The target is a DUF6894 domain-containing protein from Mesorhizobium sp.

Target sequence: MPKYFFDFSDTGESSPDEAGTELASFEAAKAEAVRSLIEMTAEVPLGGTHRELTMSVRDESGRNLAQAVITFEVRVLD

Starting nanobody, numbered sequentially rather than by an antibody scheme: EVQLVESGGGVVQPGGSLRLSCAASGFPFRISAMYWYRQAAGIERELIASIGRYGKAFYVDSVKGRFTISRDNSENTMYLQMNSLRAEDTGLYYCTARERDDDDIFGPSRRYWGQGTLVTVSS

Predicted starting complex, target first:
């Protein structure tokens, strides 16, 4: 089965995946990137007024194939 | 009935090692994200490591390179190997799980907590 790497980042602080995960297809890898990003977002402490969290899918050759992105912002209103 | 039972805590000297286990039952472990949290005295619980259904692990910076999270779906058990322990690693270590129905990633999830296992690192 193809192997995919899932690199997490939080507002520029990167956590690269060195181990990788065997999945049946690129579509499965995209779905897992989205799931993992949502689950990780629920666990991180929410500091500041804006954040960008990403989960990037990379193949064995090192090519970036897809990136899931969540951004949030707290706006103080008048 | 959902159960998460931690074990493997104890007293160890700085630089030592411990291996924590979390035996799970009563929910579909195989498809659930699993986590270790710790709580030092006077501090709120903090995430230290997570592991997804396919074994992909994430660590907070303070434990990266020293701790290894793993799971064995055939035994419904998650592990935390803790090496190079420091005094600041002292605390109550909780196993926790997040379960979602089917593949609906935007649907509700349920959160389960164990009772915790105590790790004391003292010189």
């Amino acid at each position: 089965m193809p192997k995919y790497f899932f690199d997490f980042s939080d507002t520029g602080e990167s956590s690269p995946d060195e181990a990788g995960t065997e999945l049946a297809s690129f579509e499965a890898a995209k779905a897992e990137a989205v799931r993992s990003l949502i689950e990780m977002t629920a666990e991180v402490p929410l500091g500041g007024t804006h954040r960008e969290l990403t989960m990037s899918v990379r193949d064995e050759s090192g090519r970036n194939l897809a990136q899931a992105v969540i951004t949030f912002e707290v706006r103080v209103l008048d | 009935e959902v159960q998460l039972v931690e074990s493997g805590g104890g007293v160890v000297q700085p630089g030592g090692s411990l291996r924590l286990s979390c035996a799970a039952s009563g929910f579909p472990f195989r498809i659930s994200a699993m986590y270790w949290y710790r709580q030092a005295a006077g501090i709120e619980r903090e995430l230290i490591a997570s592991i997804g259904r396919y074994g992909k692990a994430f660590y907070v910076d303070s434990v990266k390179g020293r701790f290894t999270i793993s799971r064995d779906n055939s035994e419904n058990t998650m592990y935390l190997q803790m090496n190079s322990l420091r005094a600041e690693d002292t605390g109550l270590y909780y196993c926790t799980a997040r379960e979602r129905d089917d593949d609906d990633i935007f649907g509700p999830s349920r959160r389960y907590w164990g009772q915790g296992t105590l790790v004391t690192v003292s010189s």

All structures here are predictions, and every outcome is computed from their interfaces rather than measured.

## Mutant 1: S50→R, Y54→D and R100→Y

In the binder's CDR2, S50 grazes target M40 and Y54 rests on target T21, L23 and E32, while R100 in CDR3 brushes target I38. Changed together, they give a mutant that scores far below the starting sequence. No reliable binding pose emerges, and the loss cannot be assigned to any one mutation.

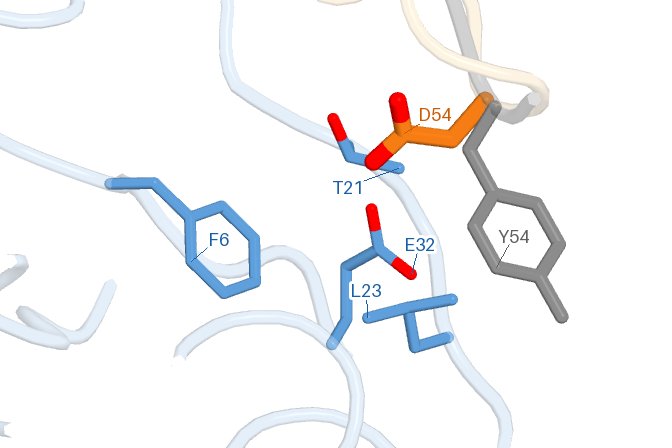
Y54→D overlaid on the earlier pose near target F6, T21, L23 and E32, with the old side chain gray, the new one orange and target residues blue. Throughout, dashed lines are the polar contacts of just the one model drawn; only those that persist from model to model count as bonds in the text.

## Mutant 2: R100→Q

The starting nanobody remains the parent sequence, and glutamine replaces its R100, which only just reaches target I38. The mutant scores about the same and is not kept. Q100 has no consistent partner on the target, suggesting that the arginine's marginal contact contributes little.

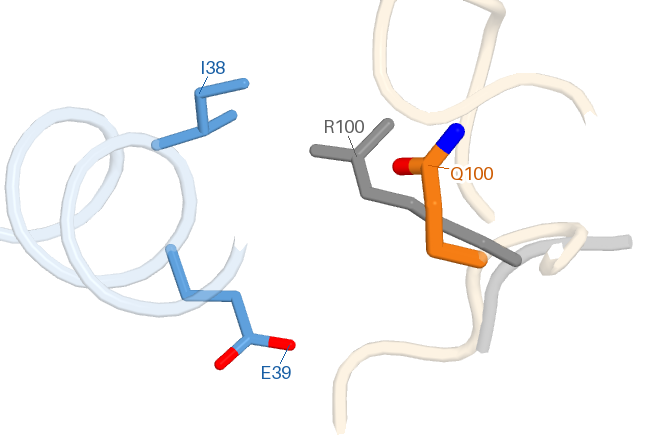
Binder R100→Q beside target I38 and E39.

## Mutant 3: K56→R

K56 in CDR2 lies against target F6. Exchanging it for arginine is expected to help, and this mutant becomes the parent sequence. R56 hydrogen-bonds to the backbone of target F6 and S15 and rests against target D17, forming a salt bridge. Both side chains are positive, so the benefit probably comes from arginine's longer reach and its ability to engage several polar partners at once.

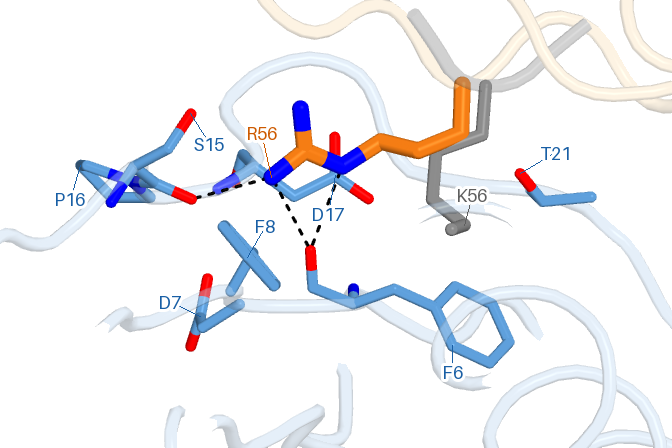
Binder K56→R among target F6, D7, F8, S15, P16, D17 and T21.

## Mutant 4: Y54→D

Aspartate alone now replaces binder Y54, which covers target T21, L23 and E32. The result falls far below the parent sequence, and the nanobody can no longer be placed on the target with confidence. Aspartate likely gives up nonpolar contact with target L23 while bringing a negative charge near E32. This mutation could by itself account for the outcome of mutant 1.

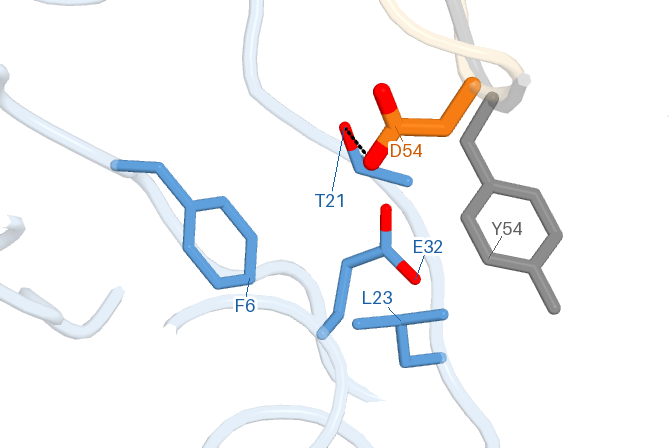
Binder Y54→D with target F6, T21, L23 and E32.

## Mutant 5: F58→L, R98→G and D101→N

F58 in CDR2 sits against target F8, M40 and M55. In CDR3, R98 contacts target A42 and forms a salt bridge with E43, and D101 skims target R35. The three mutations are expected to hurt greatly and are dropped.

The binder adopts a different pose, in which L58 has no stable contact, G98 hardly reaches target E39 and N101 hydrogen-bonds to target R35. Losing both aromatic packing and a salt bridge is a plausible cause, though their shares cannot be separated.

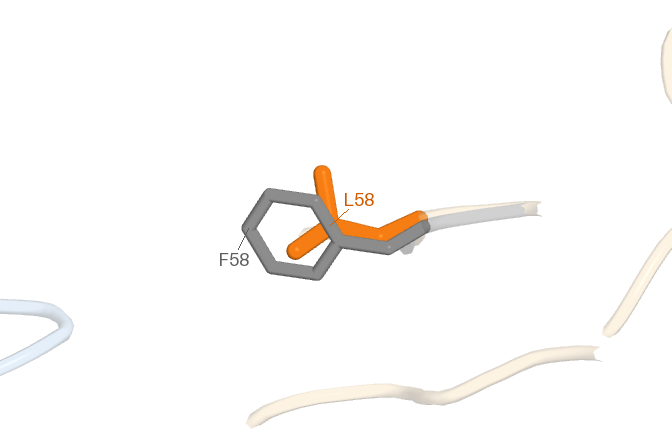
Binder F58→L, with the old binder overlaid on the new pose and no target residue near enough to draw.

## Mutant 6: A57→T

A57 in CDR2 makes no lasting contact with the target. With threonine there, the mutant scores level with the parent sequence, which stays in place. T57 lightly touches target D17 and A19. Nearby, a salt bridge to target E32 passes from binder R53 to R56, and the gains and losses appear to cancel.

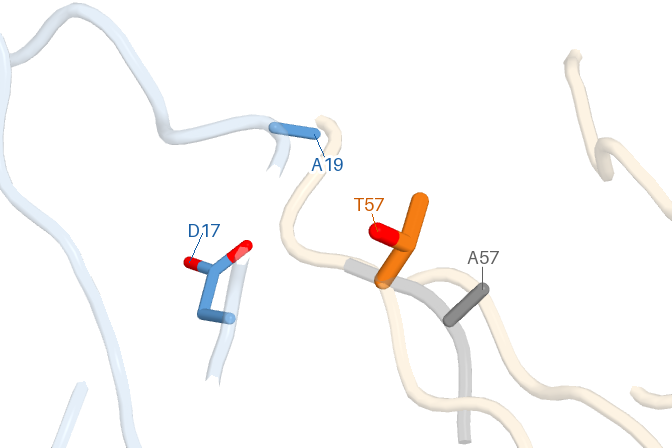
Binder A57→T near target D17 and A19.

## Mutant 7: D102→Q

D102 in CDR3 forms a salt bridge with target R35. Neutral glutamine is expected to make little difference and is not adopted. Q102 hydrogen-bonds to the same arginine through its backbone, so either that bond compensates or the original charge pair matters little.

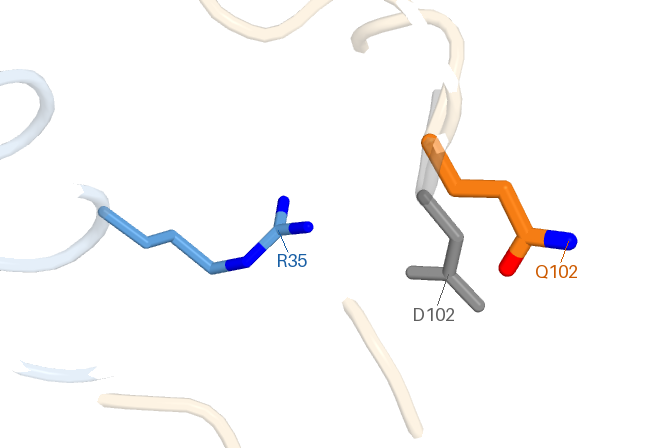
Binder D102→Q next to target R35.

## Mutant 8: Y54→V, A57→T and R100→Y

In the parent sequence, Y54 lies on target T21, L23 and E32, A57 has no regular partner, and R100 grazes target R35 and I38. The triple mutant scores above the parent sequence, and all three mutations are carried forward.

V54 retains contact with target L23 and E32, T57 brushes target D17 and A19, and Y100 just reaches target E39 and A42. Binder R56 trades its hydrogen bonds to the backbone of target F6 and S15 for packing against F6 and E32, taking over the E32 salt bridge from binder R53. Valine seems to preserve enough nonpolar surface at position 54. Since A57→T alone is neutral, the gain probably involves the other mutations or the combination.

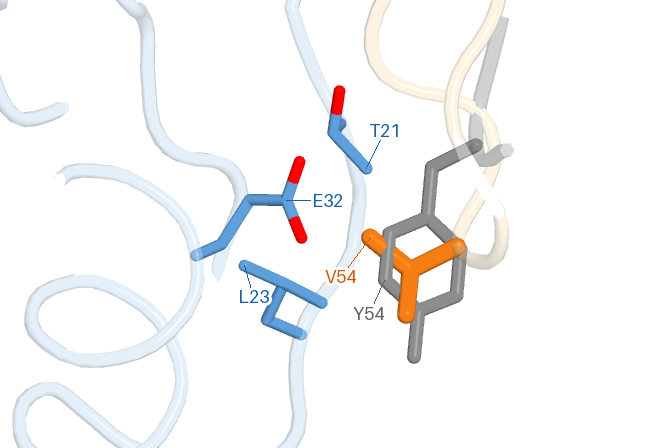
Binder Y54→V against target T21, L23 and E32.

## Mutant 9: R98→E

This mutation reverses the charge of binder R98, which touches target A42 and pairs with target E43. It is expected to hurt severely. No dependable pose is found, most likely because attraction to E43 turns into repulsion.

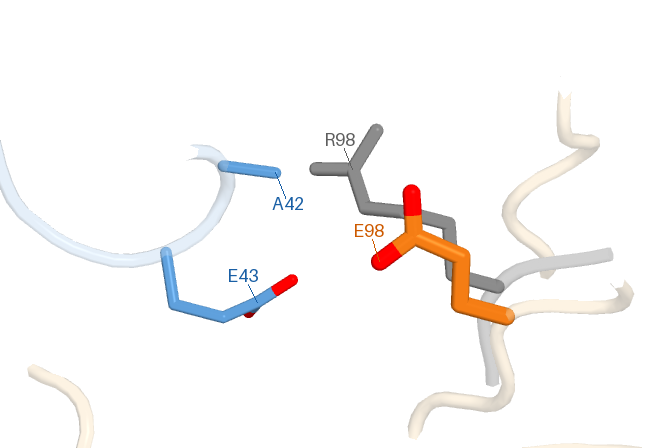
Binder R98→E overlaid on the earlier pose, with target A42 and E43.

## Mutant 10: A33→T

A33 in CDR1 rests against E39 on a target helix. Threonine scores above alanine here and enters the parent sequence. T33 hydrogen-bonds to target E39, although some contacts elsewhere lapse, including the hydrogen bond from binder R56 to target S36. Threonine probably suits the site because it offers the glutamate a hydroxyl while adding little bulk.

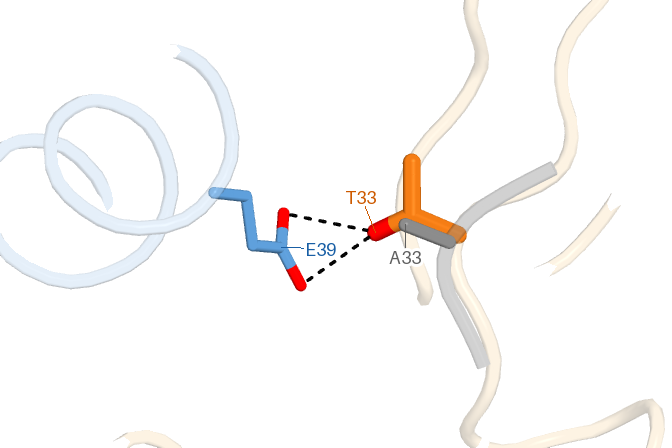
Binder A33→T beside target E39.

## Mutant 11: R56→E

Binder R56 now lies along target F6, E32 and S36, with a salt bridge to E32. Glutamate in its place scores far below the parent sequence. E56 touches the same residues and even hydrogen-bonds to target S36, but its carboxylate sits close to that of target E32. Repulsion apparently outweighs the retained packing and the added bond.

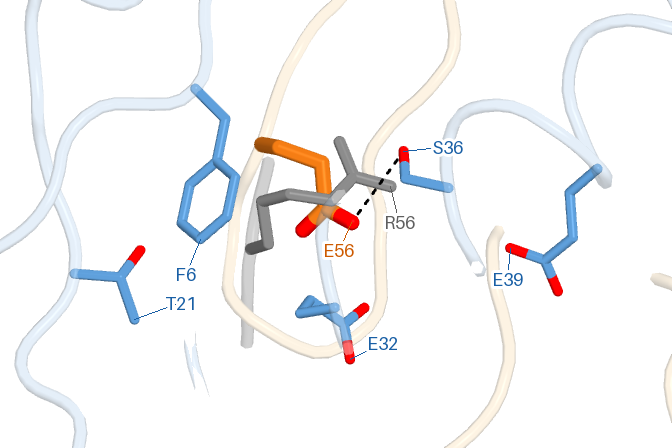
Binder R56→E among target F6, T21, E32, S36 and E39.

## Mutant 12: R56→L

Uncharged leucine replaces the same binder arginine at target F6, E32 and S36. This mutation is expected to hurt, though less than glutamate. L56 still contacts target F6 and E32 but loses S36 and the salt bridge. The ordering suggests that removing the favorable polar contact has a cost, and introducing a like charge adds to it.

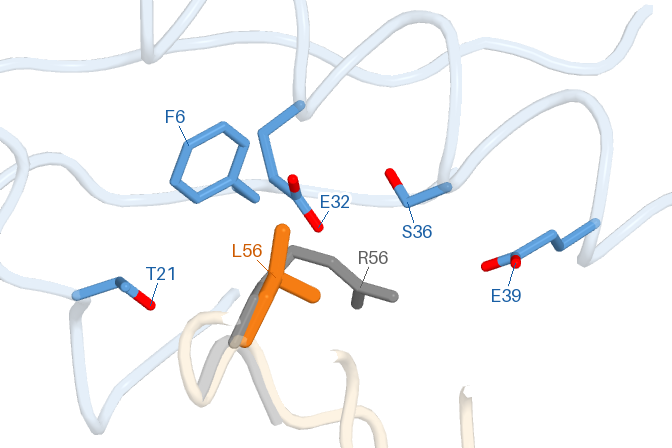
Binder R56→L with target F6, T21, E32, S36 and E39.

## Mutant 13: R53→Y

R53 in CDR2 leans on target R35, placing two positive charges close together. The tyrosine mutant scores far below the parent sequence. Y53 keeps the contact with target R35 without the like charge, and binder R56 and K64 gain contacts with target S36 and E18, respectively. These changes do not explain the loss.

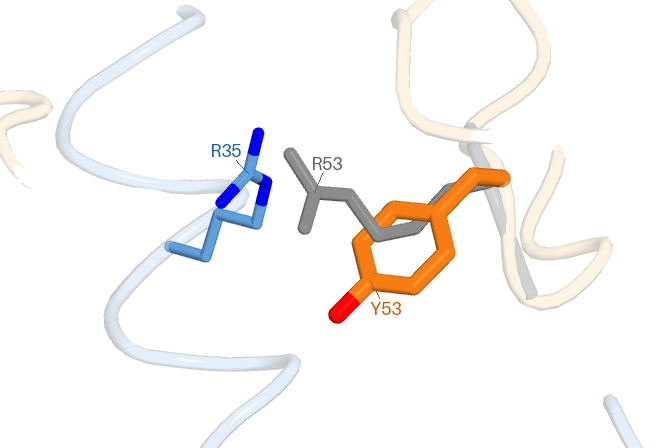
Binder R53→Y against target R35.

## Mutant 14: T33→N, Y35→T and I105→V

In CDR1, T33 hydrogen-bonds to target E39 and Y35 rests on target E43, while I105 in CDR3 spans target R35, I38 and E39. Together the mutations are expected to hurt substantially.

In a shifted pose, N33 bonds to the backbone of target E39 and touches E43, T35 hydrogen-bonds to target E43, and V105 keeps only target R35 and I38. Framework residue Y37 loses its hydrogen bond to target E43. The new side chains may seat the binder less well on the helix, but no single one can be blamed.

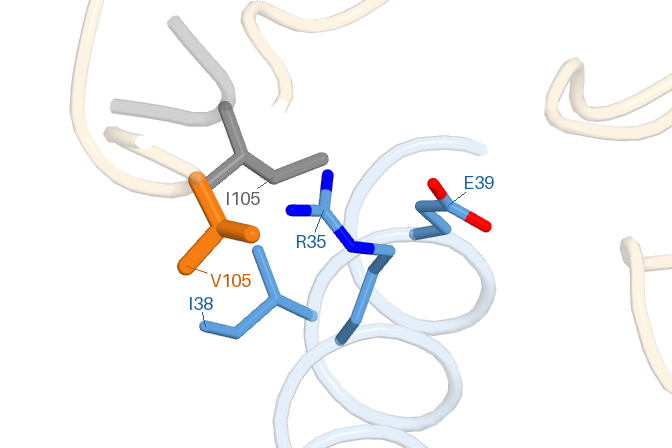
Binder I105→V near target R35, I38 and E39.

## Mutant 15: T33→R

Arginine replaces binder T33, the hydrogen-bond partner of target E39. The mutant lands far below the parent sequence. R33 forms a salt bridge with target E39, hydrogen-bonds to S36 and contacts M40, but the pose moves and binder R56 loses its salt bridge to target E32. The long side chain probably gains its contacts at the expense of the surrounding fit.

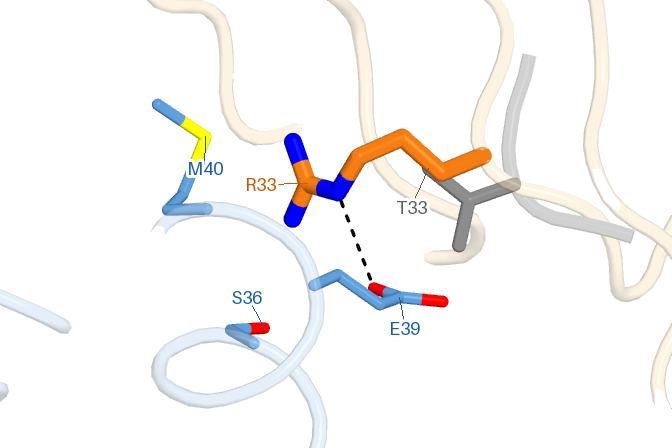
Binder T33→R among target S36, E39 and M40.

## Mutant 16: V54→F, D103→E and P108→E

Binder V54 contacts target L23 and E32. In CDR3, D103 forms a salt bridge with target R35, and P108 has no steady partner. A large drop below the parent sequence follows from changing all three. F54 retains only target L23, and neither new glutamate engages the target consistently. The lost salt bridge, altered packing and extra negative charge near an acidic target could each contribute.

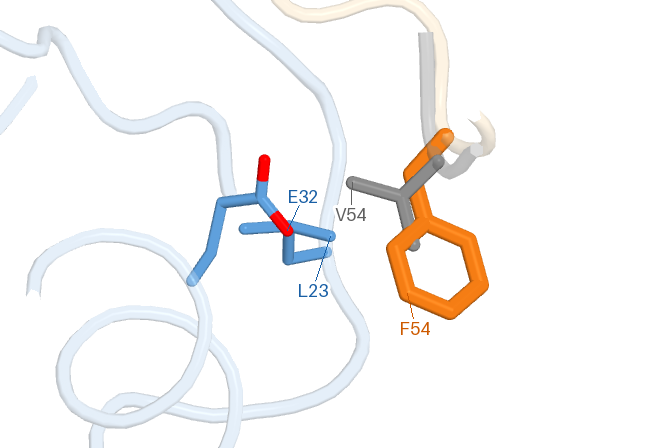
Binder V54→F beside target L23 and E32.

## Mutant 17: Y35→N

Binder Y35 lies against target E43. Shortening it to asparagine is expected to hurt considerably. N35 still touches E43 and adds a hydrogen bond to it, yet the pose shifts, separating binder V54 from target L23 and binder R56 from target E32. The tyrosine's bulk may hold the binder in position, which would also fit the shift in mutant 14.

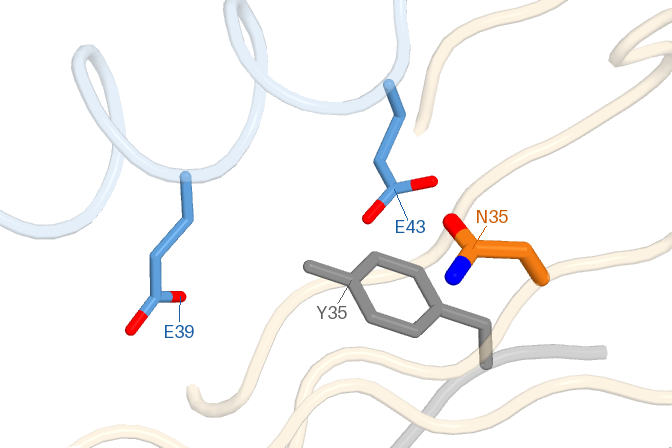
Binder Y35→N with target E39 and E43.

## Mutant 18: R56→I

Isoleucine replaces binder R56, which contacts target F6 and S36 and pairs with E32. The mutant scores below the parent sequence and is not kept. I56 lies against target F6, T21 and E32, binder R53 picks up a salt bridge to E32, and binder I105 loses contact with target E39. As with leucine, nonpolar packing seems an incomplete substitute for arginine.

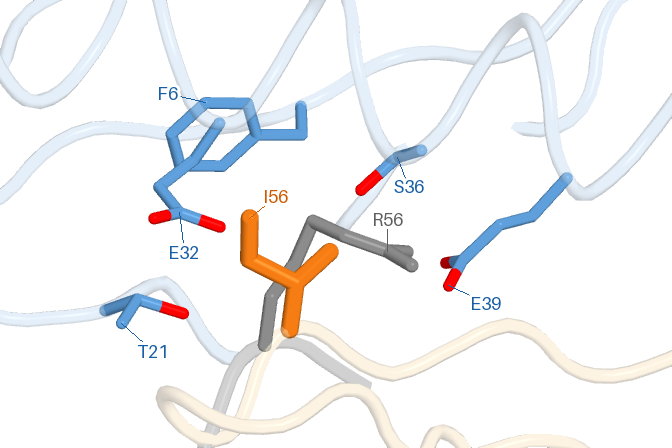
Binder R56→I among target F6, T21, E32, S36 and E39.

## Final sequence and interface preferences

The highest-ranked variant is mutant 10, which carries A33→T, Y54→V, K56→R, A57→T and R100→Y. It scores far above the starting nanobody, and its interface is predicted with confidence.

Final sequence: EVQLVESGGGVVQPGGSLRLSCAASGFPFRISTMYWYRQAAGIERELIASIGRVGRTFYVDSVKGRFTISRDNSENTMYLQMNSLRAEDTGLYYCTAREYDDDDIFGPSRRYWGQGTLVTVSS

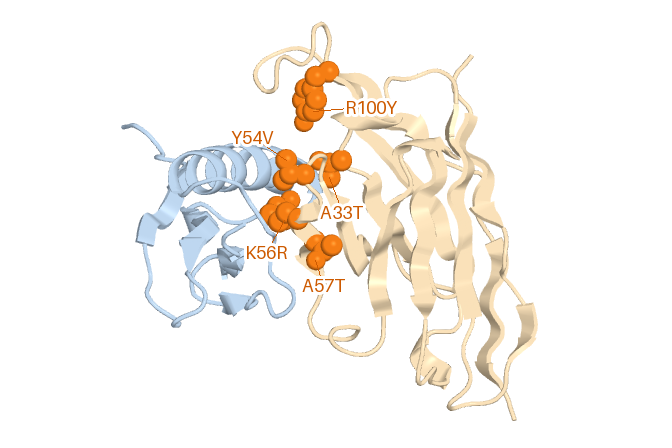
The whole final complex, with the target pale blue, the binder pale orange and side chains that differ from the start as orange spheres.

The predictions favor a binder that complements the glutamates on the target's helical face. Arginine at binder position 56 pairs with target E32, and a small hydrogen-bonding threonine at 33 meets target E39. Binder R98 and R111 form salt bridges with target E43, supported by binder Y35 and Y37.

Nonpolar side chains complete the modelled interface, with binder V54 on target L23, binder F58 on target F8 and M40, and binder I105 and F106 on target I38. Binder D103 pairs with target R35, and binder Y59 and K64 hydrogen-bond to target S15, though these contacts are not tested individually. Binder R53 is favored over tyrosine despite its positive neighbor, whereas positions 57, 100 and 102 tolerate the single mutations tried.

The predictions disfavor acidic residues at binder positions 54, 56 and 98, aliphatic residues at 56, a long side chain at 33 and a small one at 35. They also argue against adding a hydrogen bond or salt bridge when it displaces the rest of the interface.